A binder to this cupin domain-containing protein from Alphaproteobacteria has to match a chemically mixed surface. The site, made of loops and strands, sets aromatic rings and prolines among histidines and charged side chains. Covering its nonpolar parts sheds ordered water, but any polar group buried along the way needs a new partner.

The target sequence is: MSKVNLAQKLALFDSHWDPKVIADYNGNDIMVVKFVGEFPFHKHEETDDFFLILEGEVILDQEGGHSITLGVGELCVIPRGIVHRPRAEHEAKVLLIEPHGIANSGDGNENMAAPKDWI

The starting design, a helical minibinder of 65 residues, is: GLKPATEKEHKSMVEYLENVLRKAEERGFTEMAAEAREALESEKKDSERFQRLFLEFISKYPHPF

This is the structural model for those sequences.
């Protein structure tokens, strides 16, 4: 077992919309990411989304006009099939949890998921 | 629906795809790299096509790395 320090991991990169894997837990990737601006409206058919705010503020827009605002220490689970858009006026730091996917191995005979972007 | 992407959404789509393309090329994921590159090539010429290809890309590769 090993400790992960979130601030230390977040200091390793400056890119946005670029999740980095920091732990593996029961078939899920635990990741950190930096947001600024607006990601487009999208949905995932097979998996829920998990957003926990570590720094800053994130607004989650739902198709149809509903929005929620998340500050530090707040989280949201977005059910699969829900069209949503994350946005942040200033850089926000976010923890994500996503199940491992087999589908990210799209190059024929590789037979395995692409290597995760571990830090 | 295909509402036109805002300028901020457009910028984020480009940033996301450029990061994924770089990693896919570095790691030899040829099909993913080709698809990201195709979307990025439409970015300045046909913003509706760019947005459609982007949404198709993240549906096919919801967690690429």
């Amino acid at each position: 077992m090993s400790k992960v320090n979130l601030a230390q991991k977040l200091a390793l990169f400056d890119s946005h919309w670029d999740p980095k894997v920091i732990a593996d837990y029961n078939g899920n990737d635990i990741m950190v990411v930096k947001f600024v601006g607006e990601f487009p409206f999208h949905k995932h058919e097979e998996t829920d989304d998990f957003f926990l705010i570590l720094e800053g503020e994130v607004i989650l827009d739902q198709e149809g006009g509903h929005s929620i605002t998340l500050g530090v220490g707040e989280l949201c689970v977005i059910p699969r099939g829900i069209v949503h858009r994350p946005r942040a006026e200033h850089e926000a730091k976010v923890l994500l949890i996503e199940p491992h996917g087999i589908a990210n191995s799209g190059d024929g005979n590789e037979n395995m998921a692409a290597p995760k972007d571990w830090i | 629906g295909l509402k036109p992407a805002t300028e901020k959404e457009h910028k984020s789509m480009v940033e996301y795809l450029e990061n994924v393309l770089r990693k896919a090329e570095e790691r030899g994921f040829t099909e993913m790299a080709a698809e990201a590159r195709e979307a990025l090539e439409s970015e300045k010429k046909d913003s509706e096509r760019f947005q459609r290809l982007f949404l198709e890309f993240i549906s096919k590769y919801p967690h690429p790395f």

All structures and effects on binding come from a structure prediction model and are presumably reasonable guesses, not measurements. Each variant is compared with its parent, the best design up to that point.

## Variant 1: E15F

With E15F, predicted binding is essentially unchanged. Glu15, in the binder's first helix, only grazes the target's His16 and Trp17, and the phenylalanine merely brushes His16. The ring apparently finds little to cover, and the replacement is not kept.

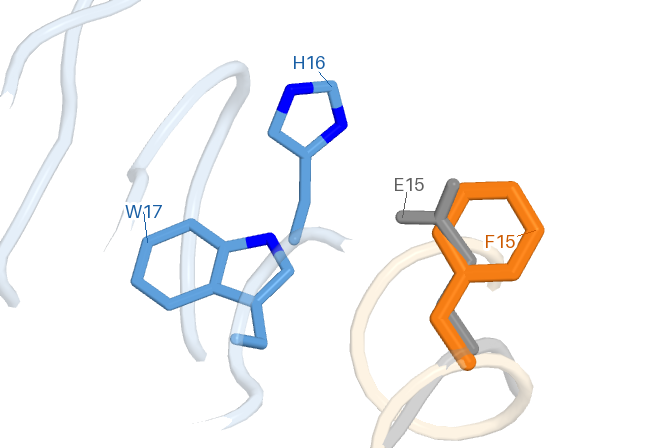
E15F beside the target's His16 and Trp17, with the old side chain in gray, the new one in orange and target residues in blue. Only one of the repeated predictions is pictured each time, with dashes for its possible hydrogen bonds; the text goes by what most predictions agree on, which may be fewer bonds.

## Variant 2: T30I

T30I leaves computed binding about where it was. Position 30, in the binder's second helix, goes from slight contact with the target's Asp107 to a hydrogen bond with it. That bond uses the binder's backbone, so isoleucine's side chain seems to add little. Thr30 stays.

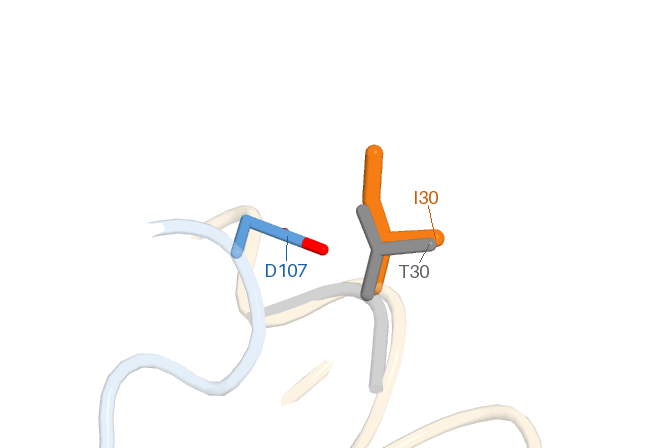
T30I with the target's Asp107.

## Variant 3: F54L

F54L is predicted to improve binding. Phe54, in the binder's third helix, rests against the target's Phe39 and Pro40, whereas leucine just reaches Pro40. The binder's Ile58 meanwhile moves from the target's His42 to Phe39. The smaller side chain may let its neighbours settle differently, though the contacts offer no clear explanation. This variant becomes the parent.

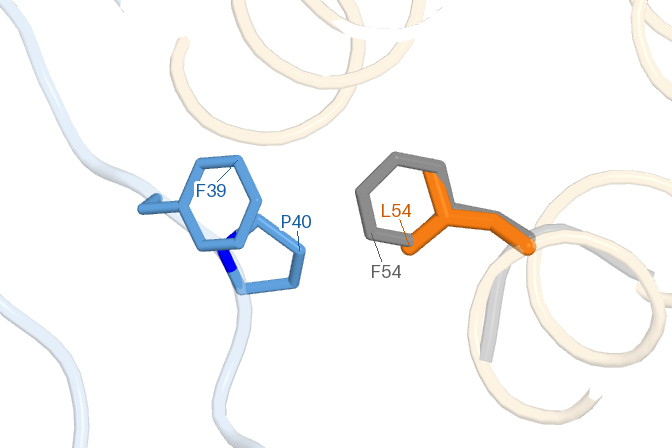
F54L with the target's Phe39 and Pro40.

## Variant 4: E9Y

Computed binding goes down sharply with E9Y. Glu9, in the binder's first helix, lies against the target's Glu38 and Pro40 and forms a salt bridge with Arg85. Tyrosine keeps the packing but loses the bridge, and the binder's Thr6 and Ser12 lose their hydrogen bonds to Glu38. A bulky neutral ring probably disturbs this polar network.

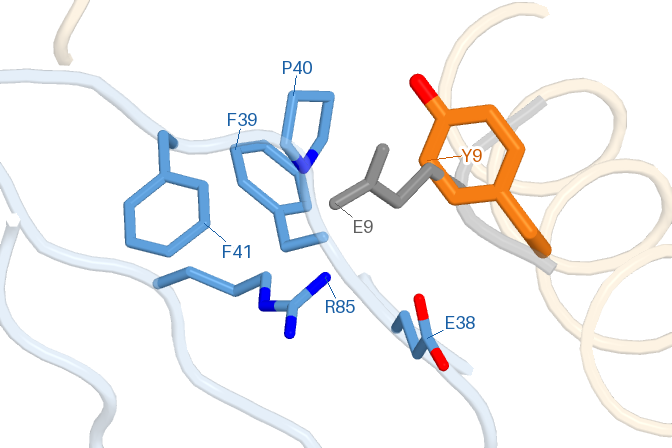
E9Y among the target's Glu38, Phe39, Pro40 and Arg85.

## Variant 5: L55F

L55F reduces predicted binding. Leu55, in the binder's third helix, contacts the target's His42, and phenylalanine extends this to Phe41 and Lys43. Farther off, the binder's Asn19 loses its hydrogen bond to the backbone of the target's His16. The ring may gain its surface at the expense of the first helix's fit.

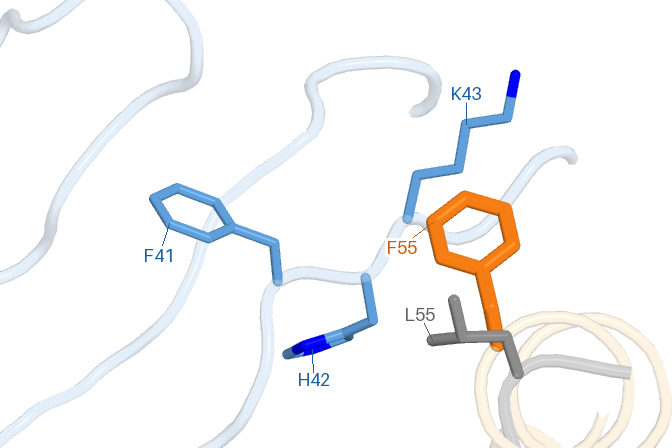
L55F with the target's Phe41, His42 and Lys43.

## Variant 6: R27W

Predicted binding is about the same after R27W. Arg27, in the binder's first helix, hydrogen-bonds to the backbone of the target's Pro115 and pairs with Asp117. Tryptophan instead lies along Pro115, Lys116 and Asp117. Broader packing plausibly offsets the lost polar bonds, and the parent keeps its arginine.

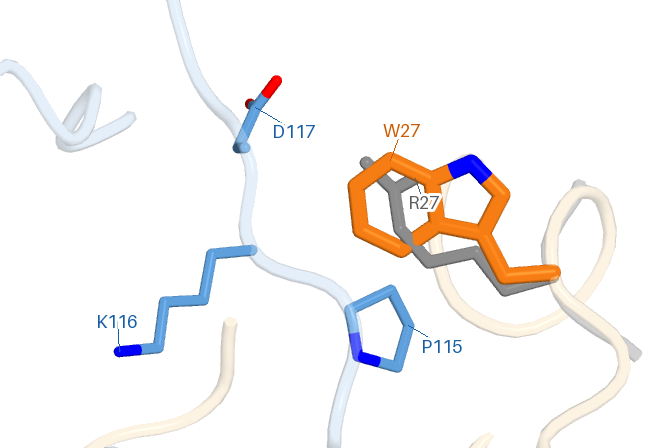
R27W with the target's Pro115, Lys116 and Asp117.

## Variant 7: F29Y

F29Y makes no appreciable difference to computed binding. Phe29, in the loop after the binder's first helix, contacts the target's Ala103 and Pro115. Tyrosine keeps Pro115 and trades Ala103 for Met112, with no hydrogen bond evident for its hydroxyl. The exchange looks even and is not adopted.

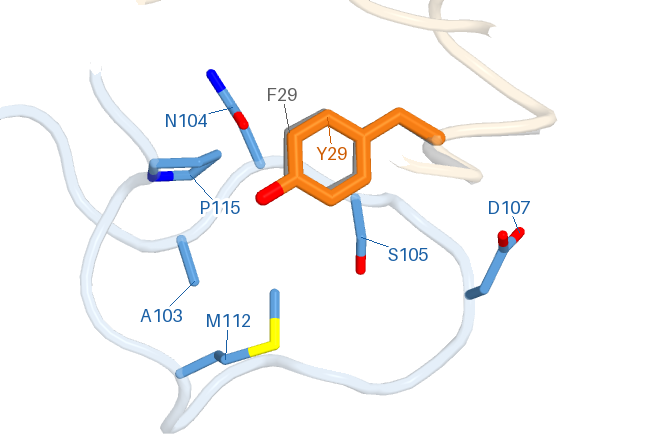
F29Y near the target's Ala103, Met112 and Pro115.

## Variant 8: F29M

With F29M, computed binding goes up. The binder's methionine makes only light contact with the target's Asn104 and Pro115, less than either ring made with the target, so added packing cannot explain the gain. A flexible chain may be easier to accommodate between these loops. Met29 joins Leu54 in the new parent.

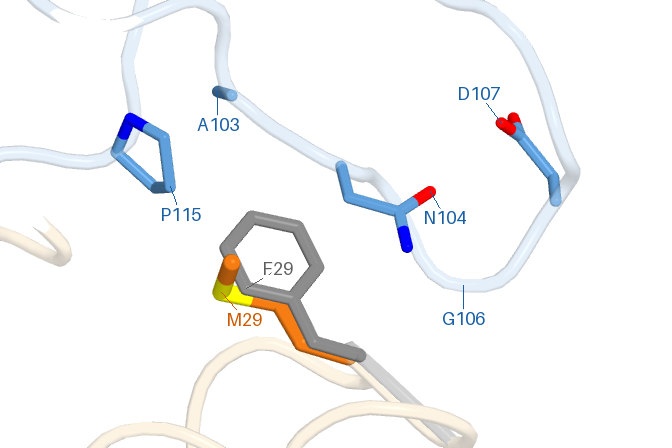
F29M near the target's Ala103, Asn104 and Pro115.

## Variant 9: E9A+S12K+H63L

E9A+S12K+H63L is predicted to impair binding severely, and the binder can no longer be placed reliably. In the parent, Glu9 pairs with the target's Arg85, Ser12 hydrogen-bonds to Trp17 and the Glu38 backbone, and His63, in the binder's tail, bonds to Thr47 and Glu98. The new side chains are poorly suited to these roles, but their individual effects cannot be separated.

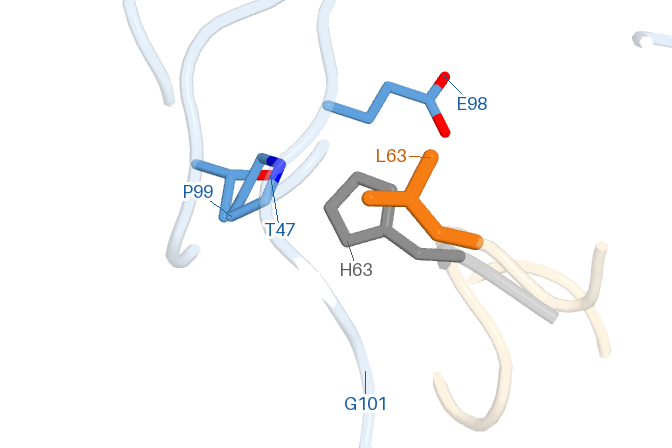
H63L, with the variant laid onto the parent's pose, near the target's Thr47, Glu98 and Pro99.

## Variant 10: S12M+K23V+F65Y

Predicted binding is greatly reduced by S12M+K23V+F65Y. The binder adopts a different position, and its terminal residue, formerly in glancing contact, enters a pocket lined by the target's Trp17, Pro19, Phe35, Phe39, Phe51 and Leu96. However, Met12 lacks serine's hydrogen bonds, and Val23 lacks lysine's salt bridges to the target's Asp18 and Asp117. These losses may outweigh the burial, or the hydroxyl of the binder's Tyr65 may itself be costly.

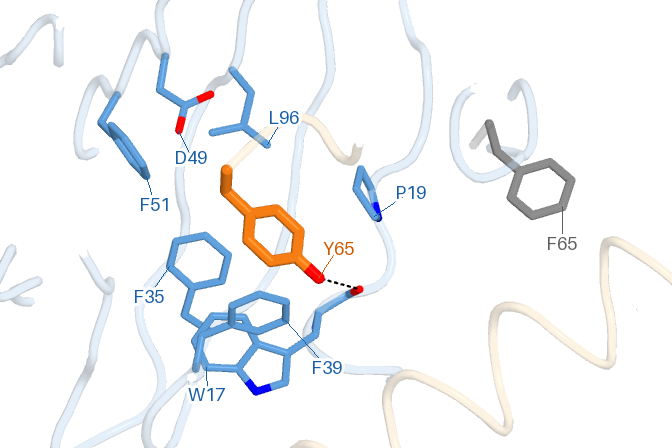
F65Y, with the old binder laid onto the new pose, among the target's Trp17, Phe35, Phe39, Asp49 and Phe51.

## Variant 11: E9Q

E9Q is predicted to impair binding. The binder's glutamine still lies against the target's Glu38 and Pro40, and even turns a repulsion with Glu38 into a hydrogen bond, but the salt bridge to Arg85 is gone. Because the shape hardly changes, the result suggests that the charge matters in this pose.

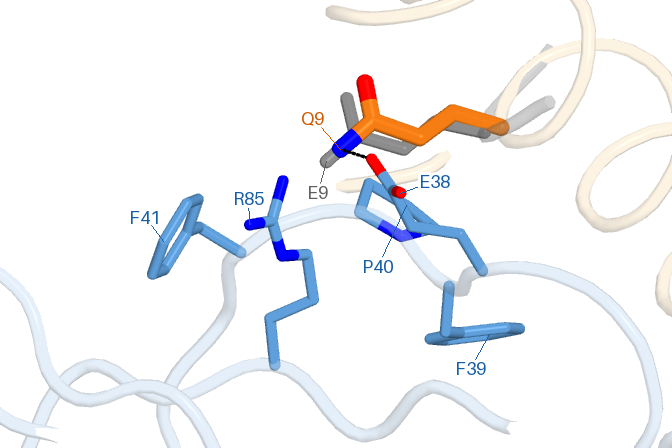
E9Q with the target's Glu38, Pro40 and Arg85.

## Variant 12: N19Y+R22Q+L54Y

Computed binding goes down steeply with N19Y+R22Q+L54Y, and no dependable complex emerges. The parent's Asn19 hydrogen-bonds to the backbone of the target's His16, its Arg22 pairs with Asp18, and its Leu54 sits against Pro40. Lost polar partners or the bulk of the tyrosines could be responsible.

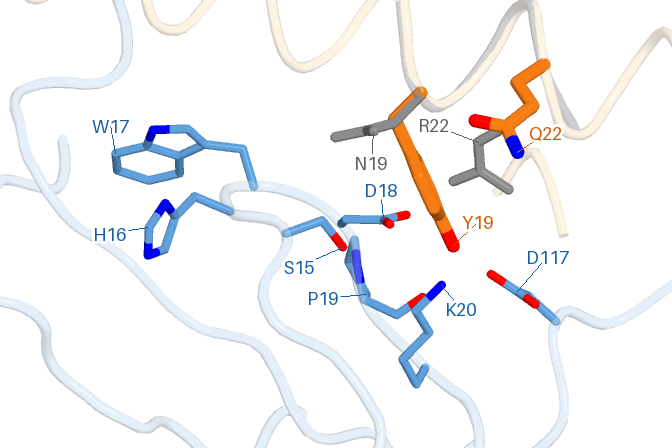
N19Y and R22Q, with the variant laid onto the parent's pose, near the target's His16, Asp18 and Lys20.

## Variant 13: R22Y

R22Y lowers computed binding. Arg22, in the binder's first helix, forms a salt bridge with the target's Asp18 despite the nearby positive charge of Lys20. Tyrosine makes no lasting contact with the target. The attraction to Asp18 seems worth more than relief from that repulsion.

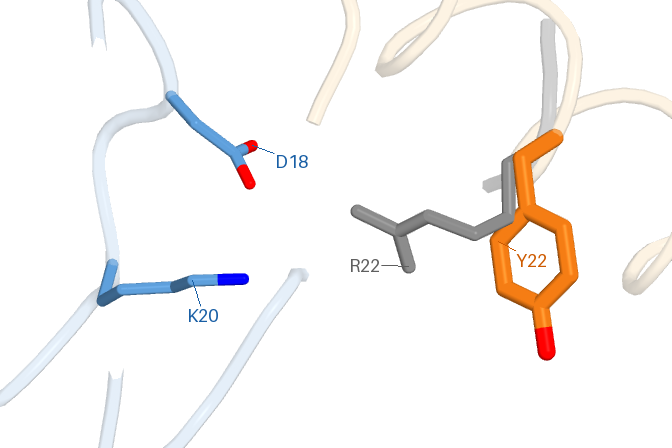
R22Y with the target's Asp18 and Lys20.

## Variant 14: K23N

Predicted binding is reduced with K23N. The binder's Lys23 bridges the target's Asp18 and Asp117, and asparagine reaches the same partners with neutral hydrogen bonds. The binder's Arg27 also loses its bond to the backbone of the target's Pro115. A long, positive side chain probably serves these neighbouring carboxylates better than a short amide.

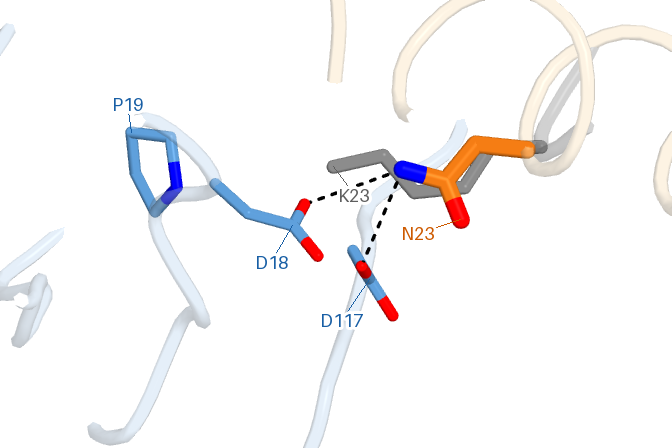
K23N with the target's Asp18, Pro19 and Asp117.

## Variant 15: N19D+R22L+E31Q

N19D+R22L+E31Q brings a large drop in computed binding and leaves the binder's placement uncertain. Glu31, in its second helix, had no persistent contact to lose. The other replacements put a negative charge beside the target's Asp18 and remove that residue's arginine partner. Electrostatic mismatch is a likely cause, though no replacement is isolated here.

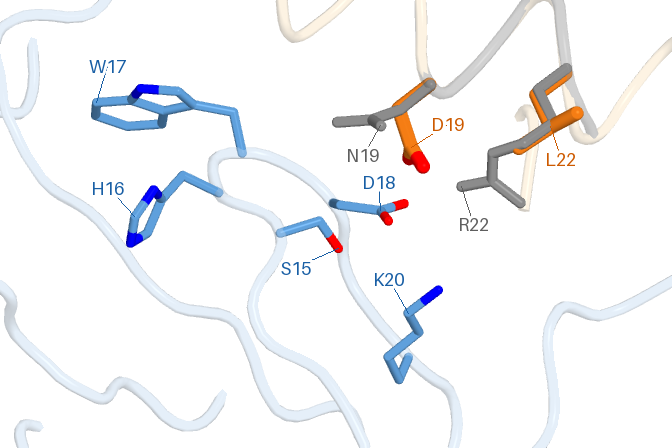
N19D and R22L, with the variant laid onto the parent's pose, near the target's His16, Asp18 and Lys20.

## Variant 16: E9F

E9F is predicted to impair binding strongly. The binder's new ring covers the target's Glu38, Phe39 and Pro40, but the Arg85 salt bridge disappears and the binder is displaced. Both aromatic replacements here fare worse than glutamine, which suggests that bulk adds a penalty to the loss of charge.

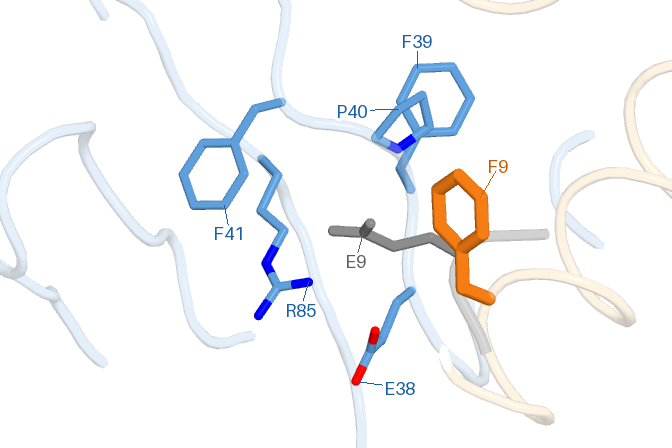
E9F among the target's Glu38, Phe39, Pro40 and Arg85.

## Variant 17: S47P+S59N+P62L

Predicted binding is improved by S47P+S59N+P62L. In the binder's third helix, Pro47 stays clear of the target, as the serine did, and Asn59 comes within light reach of the target's His42 and Lys43. In the tail, Pro62 only skimmed the target's His44 and Glu98. Leu62 nestles against these and Ala113, and forms backbone hydrogen bonds with Met112 and Ala114. Unlike proline, leucine has a backbone NH to donate, which may help secure the tail, although the credit belongs to the set as a whole.

The binder also repositions, so that its Lys23 gains a bond to the backbone of the target's Pro115 and its Glu9 loses the bridge to Arg85. All three replacements are carried forward.

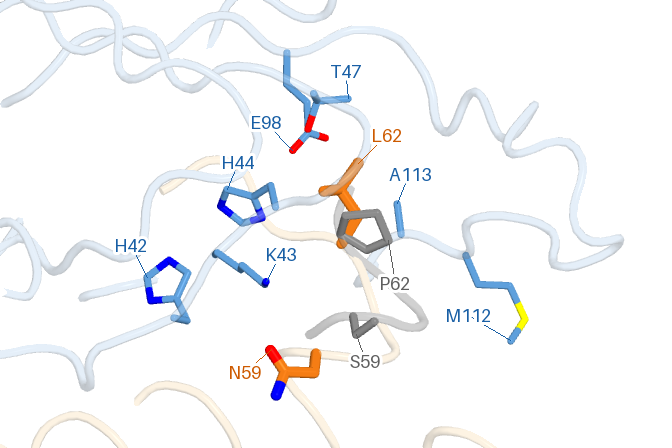
P62L and S59N near the target's His42, His44, Glu98, Met112 and Ala113.

## Variant 18: E15Y

With E15Y, computed binding goes down. The binder's Glu15 was in marginal contact with the target's His16 and Trp17, while tyrosine leans on Ser15 and His16. The binder's Asn19 loses its hydrogen bond to the His16 backbone, which may be the cost. Phenylalanine was tolerated in an earlier parent, so the hydroxyl or the altered pose could matter more than the ring itself.

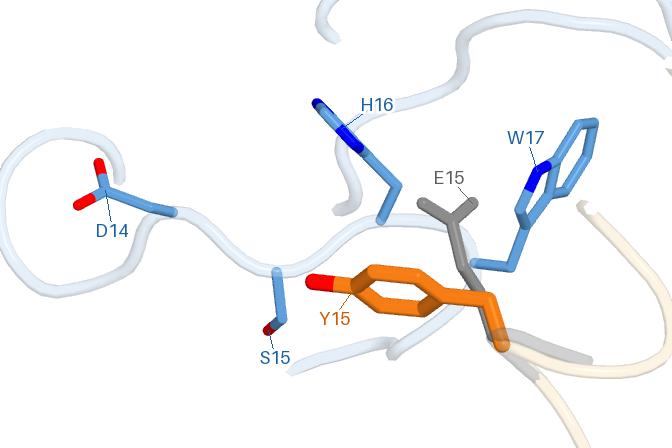
E15Y with the target's Ser15, His16 and Trp17.

## Variant 19: L54F

The reversion L54F leaves predicted binding nearly unchanged. The binder's phenylalanine again covers the target's Phe39 and Pro40, and its Glu9 regains Arg85, but its Leu55 loses contact with Pro40 and its Ile58 with Phe39. These changes seem to cancel, so leucine's earlier advantage apparently depends on its surroundings. Leu54 is retained.

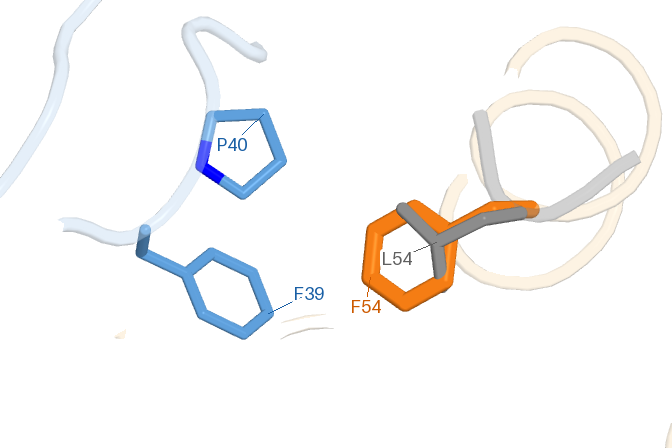
L54F with the target's Phe39 and Pro40.

## What the target asks of a binder

The best design is variant 17, carrying F29M+S47P+F54L+S59N+P62L. Its interface is modelled with confidence, and its predicted binding is far better than that of the starting design.

Its sequence is: GLKPATEKEHKSMVEYLENVLRKAEERGMTEMAAEAREALESEKKDPERFQRLLLEFINKYLHPF

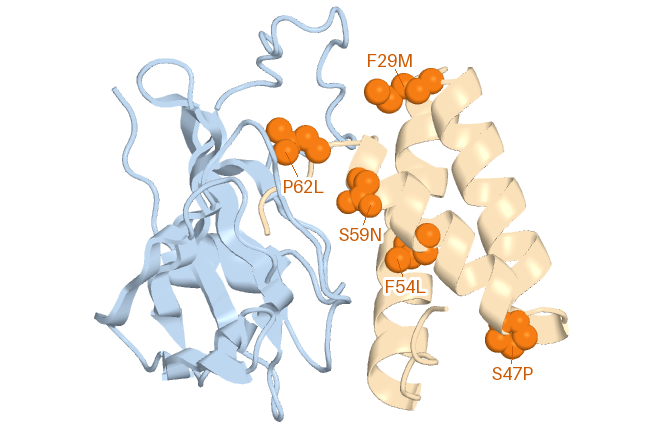
The final complex, with the target in pale blue, the binder in pale orange and the side chains that differ from the start as orange spheres.

The predictions favor a first helix that matches the target's polar groups. Long, positive side chains at binder positions 22 and 23 suit the target's Asp18 and Asp117, while position 27 accepts arginine or tryptophan. The binder's small Ser12 and Asn19 bond to the target's Trp17 and nearby backbone, though neither was replaced alone. Glutamate is preferred at binder position 9 while it can reach the target's Arg85, a bridge the final pose does without.

Nonpolar contacts carry much of the rest. The binder's Met13, Tyr16, Leu55 and Ile58 cover the target's Trp17, Phe39, Pro40 and His42, and the flexible Met29 meets Pro115. In the tail, Leu62 supplies packing and backbone bonds, His63 bonds to the target's His42, and Phe65 occupies the aromatic pocket, an arrangement seen in the model but not tested residue by residue.

The predictions argue against removing the binder's positive charges near the target's aspartates, or stripping several polar contacts at once. They also disfavor aromatic rings at binder positions 9, 22 and 55 and tyrosine at 15, since on this target a side chain that touches more surface often brings no gain in computed binding.